Reading the interface between a helical minibinder and an Rrf2 regulator

The starting design is a two-helix minibinder that lies against a mostly helical surface of a bacterial Rrf2 family transcriptional regulator. Every structure and every effect on binding described here comes from computation, not from observation.

Target sequence: MKVLNKETDYAVRALISLGMKPDGWVSAKVISGEQAIPYQFLRRILQELIRSGLVESKEGAGGGVRLGKNPAEIGVAEVIEIFQGKVQISECMFRKQLCSNRANCVLRHEIMRIERMVSSEFAKVTIGKLIDDLKAVEAMKG

Starting binder sequence: SKARDRMLLRPIKRLRSLLQQLLNQVEEELRRVRRHNHHHHGHEGEEKEKRLEEFIQDVKDHMAFVDFMKWITEIMVAS

Predicted complex (target, then binder):
């Protein structure tokens, strides 16, 4: 299974693209071409990112979009919530379910244990972290 | 750290496998409930069927989220 929602995948890639560029305004057309995102789809994604404060826009000649805050402060989990709503893997799904049999109950317990650990570490992942890691890969190719 | 990033990938894969097991079990339960409801029409059986269908969708949604986490983690470990 790939990314649940294409909007989320494209949003993360757009934010990375903006963070890897020098300061300044970037046209949506440039992002669309570089990330291979259909232009009209990208425009909708950018509008949601602007509404949420992650991206800023400027109209007119020399305008475009740019990051609206430090990418180290943009959580990947935050981007997911913007486009997919509150998708919490963990306790919410299982709070409403009763164990139907012993095997299901054991599976539920193991799933919740691992998810708590993974979710705790994943909540620390930011767009800035991804940008830094990608820059490190580019530097090795040097 | 890259060691910490690599340590995330195995638990994420384990989580995906466990969710798949859960999905298989609940889908089998749904098939049993549907067979029972075919022979015994009742409001209670139909409500159980609906709850199982909703839970199956919740599990599928969580599996897709885990797949996204796997993709992000793979970016981090590639460096």
């Amino acid at each position: 299974m790939k990314v649940l929602n294409k909007e989320t995948d494209y949003a993360v890639r757009a934010l990375i693209s903006l963070g890897m560029k020098p300061d300044g305004w970037v046209s949506a057309k440039v992002i669309s071409g570089e990330q291979a995102i259909p232009y009209q789809f990208l425009r909708r994604i950018l509008q949601e990112l602007i509404r949420s404060g992650l991206v800023e826009s400027k109209e007119g000649a020399g305008g475009g979009v740019r990051l609206g805050k430090n990418p180290a402060e943009i959580g990947v989990a935050e981007v997911i919530e913007i486009f997919q709503g509150k998708v919490q893997i963990s306790e919410c799904m299982f709070r409403k379910q009763l164990c139907s049999n012993r095997a299901n109950c054991v599976l539920r317990h193991e799933i919740m244990r691992i998810e708590r650990m993974v979710s705790s570490e994943f909540a620390k992942v930011t767009i800035g972290k991804l940008i830094d890691d990608l820059k490190a890969v580019e530097a090795m190719k040097g | 750290s890259k060691a910490r990033d690599r340590m995330l990938l195995r638990p994420i894969k384990r989580l995906r496998s466990l969710l798949q097991q859960l999905l298989n079990q609940v889908e089998e339960e749904l098939r049993r409930v549907r067979r029972h409801n075919h022979h015994h029409h009742g409001h209670e059986g139909e409500e159980k069927e609906k709850r199982l269908e909703e839970f199956i969708q919740d599990v599928k949604d969580h599996m897709a989220f885990v797949d996204f986490m796997k993709w992000i983690t793979e970016i981090m470990v590639a460096s």

On the binder's first helix, L15, L18, L19 and L22 gather around target I111. On the second, F55 and V59 cover target M93, F65 and F68 meet target I80, and M69 and I72 reach target F122. Mutations are always in the binder, and each mutant is compared with the reference, the best design so far.

The first mutant, A64->G with F68->Y, is less likely to bind, by the model. Position 64 loses its faint contact with the target's N-terminus. The tyrosine leaves target V76 and I80 for L4, N5 and Q84, hydrogen bonding to the N5 backbone. That may be a poor exchange for hydrophobic contact, and glycine may also loosen the helix.

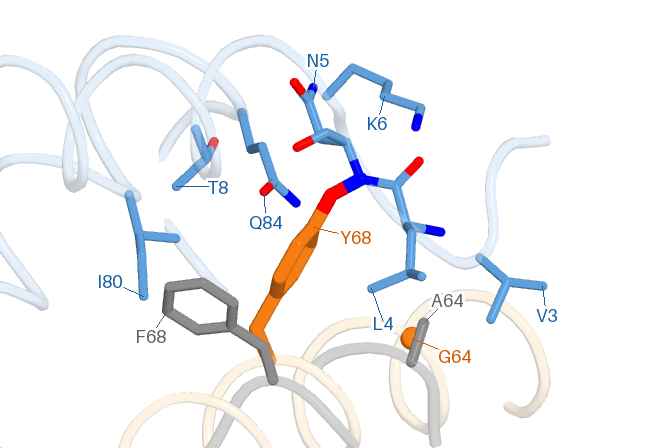
F68->Y and A64->G near target L4, N5, I80 and Q84, with old side chains gray, new ones orange and target residues blue. Only one of the repeated predictions is pictured each time, with dashes for its possible hydrogen bonds; the discussion ignores those that don't recur across predictions.

D5->N, R14->F and F68->Q together are strongly disfavored by the calculation. No reliable placement emerges, so new contacts cannot be read. Losing the salt bridge from D5 to target K129 could matter, as could putting a polar amide where F68 meets target V76 and I80.

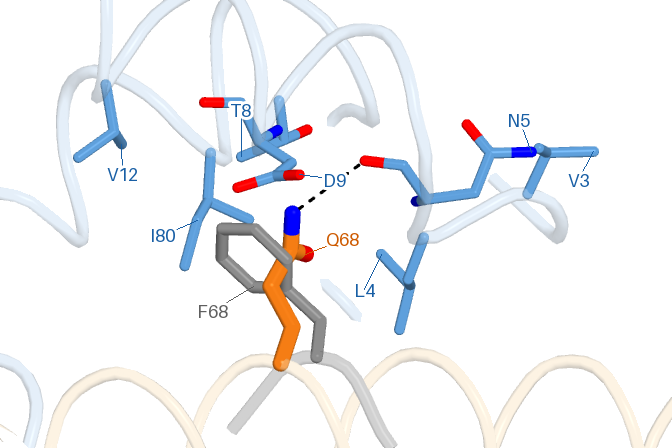
F68->Q among target N5, T8, V12 and I80.

With P11->I and V59->W, predicted binding is essentially unchanged. The tryptophan extends beyond target M93 to S90, F94 and I111, while the isoleucine only grazes target M117, against which proline rests. Binder L15 shifts from target I111 to I114, so gains and losses may cancel.

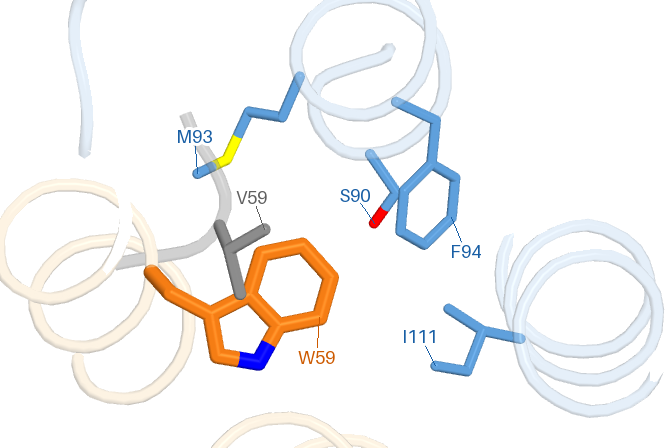
V59->W beside target S90, M93, F94 and I111.

The mutant carrying L8->I, H62->F and F65->W is far less likely to bind, by the model, and has no dependable bound structure. Phenylalanine cannot make the hydrogen bonds from H62 to the backbone of target Q88 and I89, and tryptophan may crowd target I80 and V87. L8, against target E121, changes too, so the cause stays open.

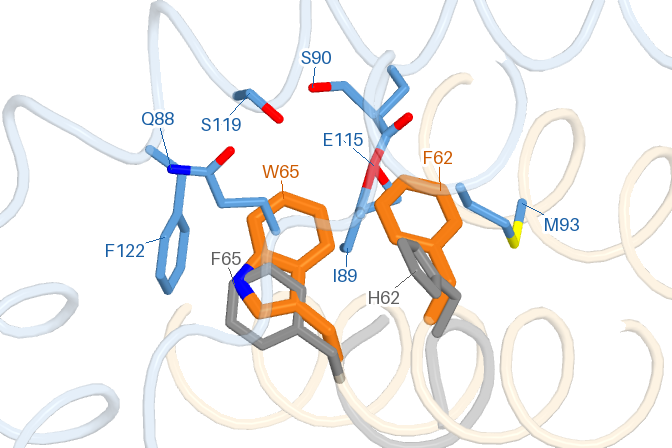
F65->W and H62->F, laid onto the earlier design's pose, near target Q88, I89, M93 and F122.

The calculation disfavors A64->I with M76->I. Position 64 now leans on target M1, but the shorter, branched residue at 76 keeps only target V125 and L130, giving up K129. The salt bridge between binder D5 and K129 also disappears, which suggests that methionine's reach helps here.

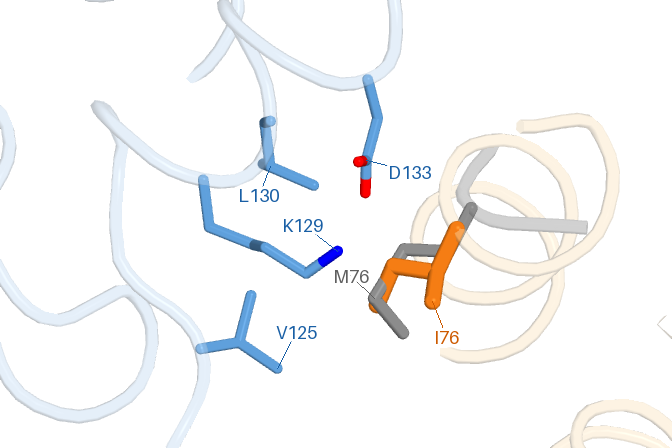
M76->I beside target V125, K129, L130 and D133.

L18->F with D58->E is heavily disfavored in the calculation. The ring retains leucine's partners, target L107, E110 and I111, and adds I114, while the glutamate almost lets go of target M93. The contacts do not readily explain so large a drop.

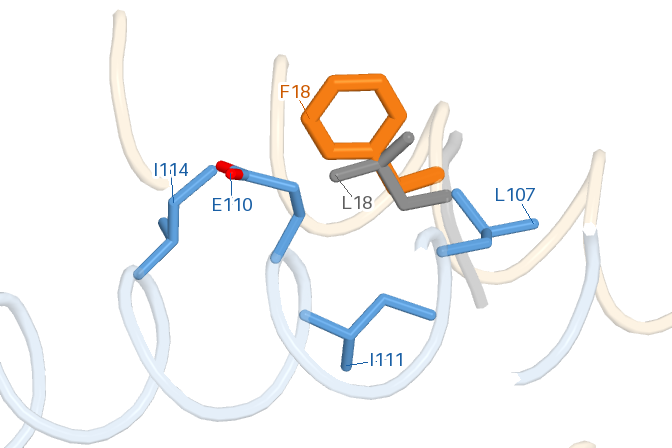
L18->F against target L107, E110, I111 and I114.

R14->Y with H62->Y is more likely to bind, by the model, and becomes the reference. Y14 keeps arginine's contact with target I114 and adds packing and a hydrogen bond with E110. Y62 trades histidine's backbone hydrogen bonds for one to target E115, while lying against I89, S90 and M93. Tyrosine plausibly suits both sites because its ring covers nonpolar surface while its hydroxyl reaches a carboxylate, though the two contributions cannot be separated.

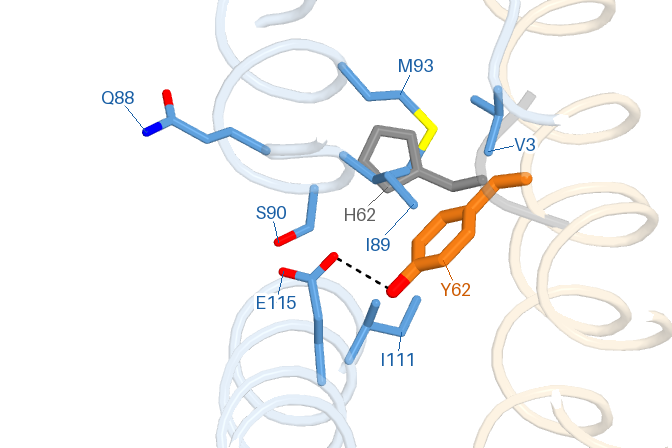
H62->Y among target I89, S90, M93 and E115.

Combining L18->A and R51->G gives a mutant that the calculation strongly disfavors. Alanine still reaches target I111 but loses L107 and E110, probably leaving a gap. R51 has no stable target contact to lose, although glycine could weaken the second helix.

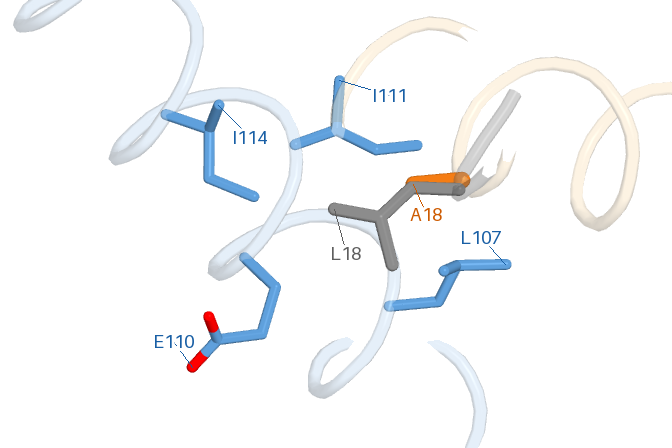
L18->A opposite target L107, E110, I111 and I114.

By the model, L18->R with F55->L is much less likely to bind. Arginine touches the same residues as leucine but brings a charge beside hydrophobic target L107 and I111, with no salt bridge to E110 in return. L55 keeps target Q97 and loses M93 and F94. Either mutation could be costly.

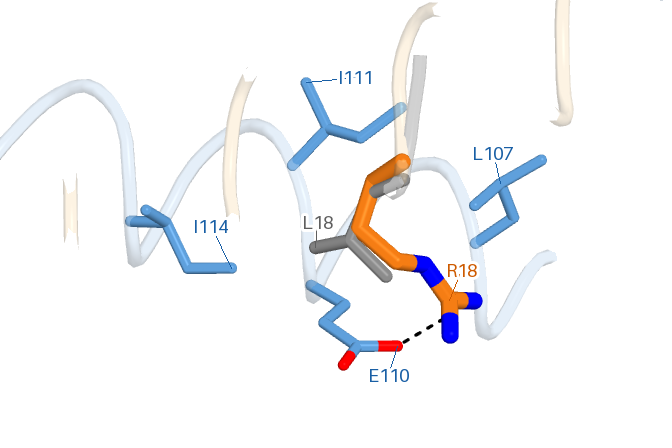
L18->R beside target L107, E110 and I111.

Y62->R, F65->V and M76->P are, as a set, sharply disfavored by the calculation. The arginine forms a salt bridge with target E115, but valine retains only target I89 from phenylalanine's broad patch, losing I80 and V87 among others. Proline gives up target V125 and K129 and probably distorts the helix end, where binder S79 loses its hydrogen bond to target D133.

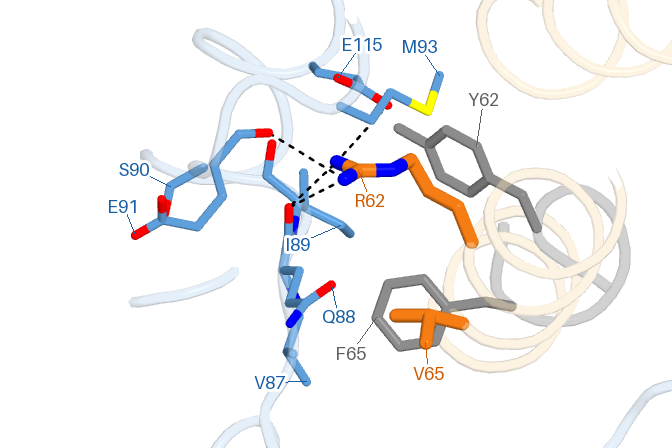
Y62->R and F65->V near target V87, I89, M93 and E115.

The model rates the mutant with Y14->M, L18->I and F65->K as less likely to bind. Both positions 14 and 18 lose target E110, including the tyrosine's hydrogen bond. Lysine touches only target I80 and brings a charge into a largely nonpolar site, so all three mutations may contribute.

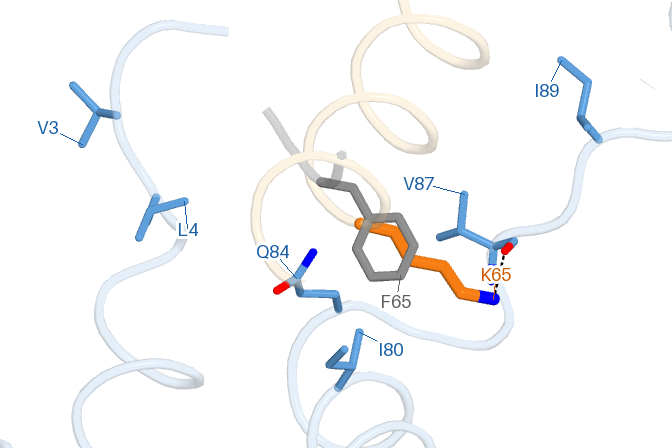
F65->K near target I80, Q84, V87 and I89.

L52->F with D58->E is neither favored nor disfavored by the calculation. Position 52 only brushes the target, at Q97 before and L98 after, and position 58 swaps contact with target M93 for a faint one with I89. Since D58->E is tolerated here, L18->F becomes the likelier cause of the earlier drop, although the reference has since changed.

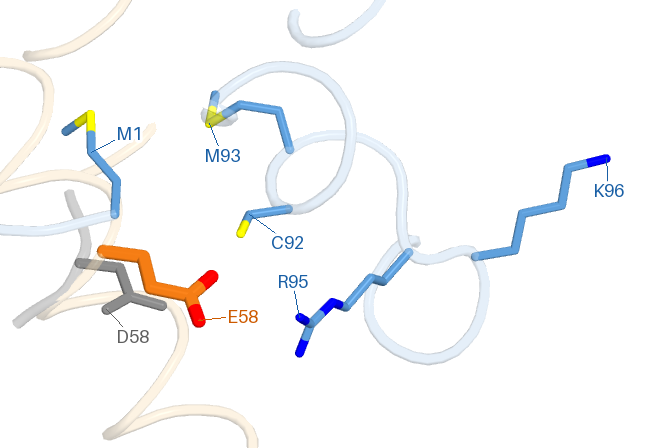
D58->E near target M1, M93 and K96.

The calculation favors P11->L, H36->R and F65->L, and this mutant becomes the reference. L11 settles against target M117, where proline only skims I114 and V118, and leucine should also make a more regular helix. L65 touches less than phenylalanine but holds target I80 and V87, and the backbone of binder A64 gains a hydrogen bond to target N5. Position 36 has no lasting target contact either way. A better fit at 11 or 65 is plausible, but neither is tested alone.

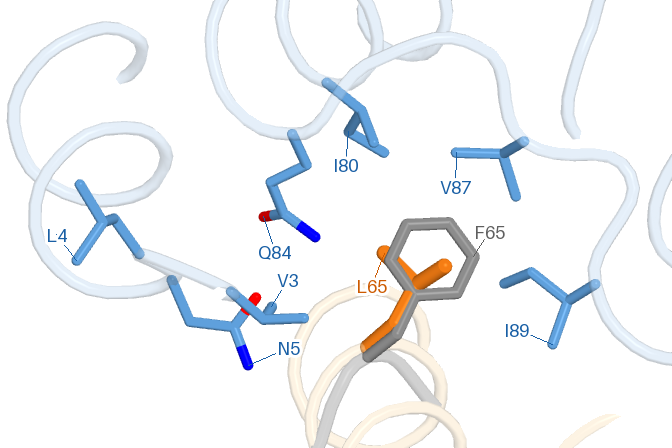
F65->L among target N5, I80, V87 and I89.

A mutant with L11->K, F55->T and Y62->F is about as likely to bind as the reference, by the model. Lysine stays against target M117 and adds a salt bridge to E121. Threonine loses target M93, F94 and Q97, and F62 still touches target I89 and E115 but forfeits the hydrogen bond. The new salt bridge may offset these losses, or the lost contacts may matter little.

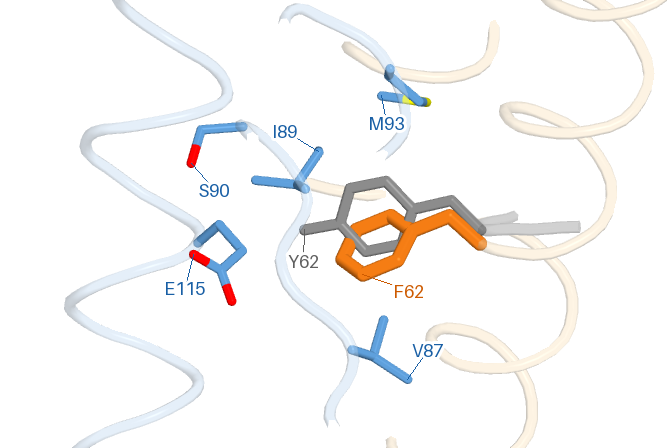
Y62->F beside target V87, I89 and E115.

L19->A with L22->Q is disfavored by a wide margin in the calculation. Both positions lose target I111, and position 22 also loses L107, leaving only contact with F94. Binder L15 and L18 slip off I111 and L107 respectively, which suggests that these leucines work as one hydrophobic cluster.

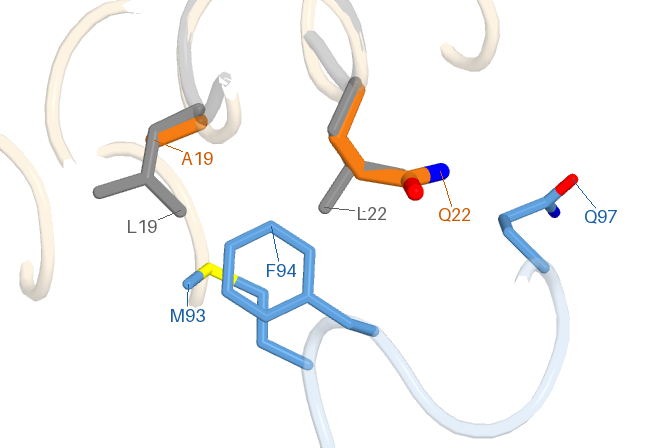
L22->Q and L19->A, with the old binder laid onto the new pose, near target M93, F94 and Q97.

Q21->M with A64->D leaves the model's verdict much the same. Methionine rests against target L107 just as glutamine does, and D64 keeps only a light touch on target N5, without the backbone hydrogen bond. Both positions appear to be peripheral.

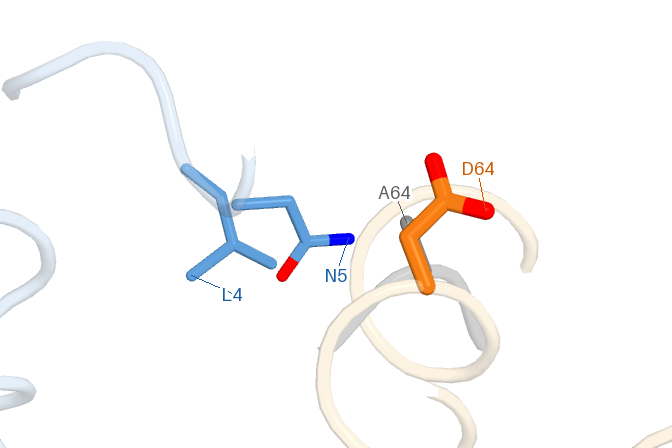
A64->D beside target L4 and N5.

The best design overall carries P11->L, R14->Y, H36->R, H62->Y and F65->L. It is far more likely to bind than the starting design, by the model, and its interface is predicted with confidence.

Final binder sequence: SKARDRMLLRLIKYLRSLLQQLLNQVEEELRRVRRRNHHHHGHEGEEKEKRLEEFIQDVKDYMALVDFMKWITEIMVAS

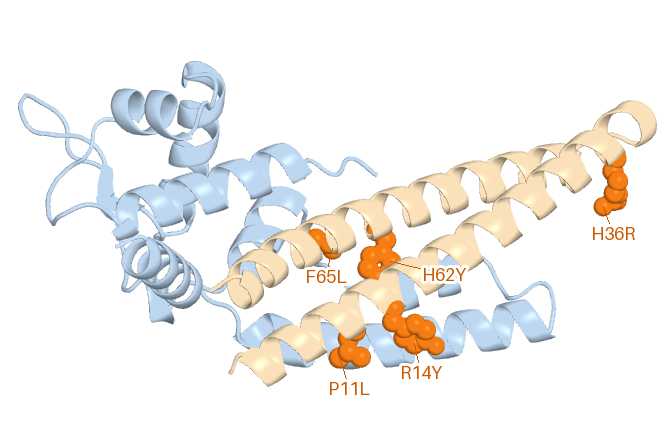
The final complex, with the target pale blue, the binder pale orange and side chains that differ from the start as orange spheres.

For this target, the predictions favor leucines at binder positions 18, 19 and 22, clustered with L15 over target F94, L107 and I111. Every mutant that replaces L18 fares worse, though always with other mutations present. On the second helix, they favor leucine at 65 against target I80 and V87, phenylalanine at 68 beside I80, and methionine at 76 reaching V125, K129 and L130. Binder M69 and I72 cover target F122 but remain untested.

Beside these hydrophobic patches, the predictions favor tyrosines at binder 14 and 62, facing target E110 and E115, although the hydroxyl at 62 may be dispensable. Position 11 takes leucine against target M117, or lysine reaching E121, while 21 and 52 appear tolerant. The calculations argue against shrinking the leucine cluster or making it polar, putting polar groups at 68, placing charge or extra bulk at 65, and introducing glycine or proline into the second helix.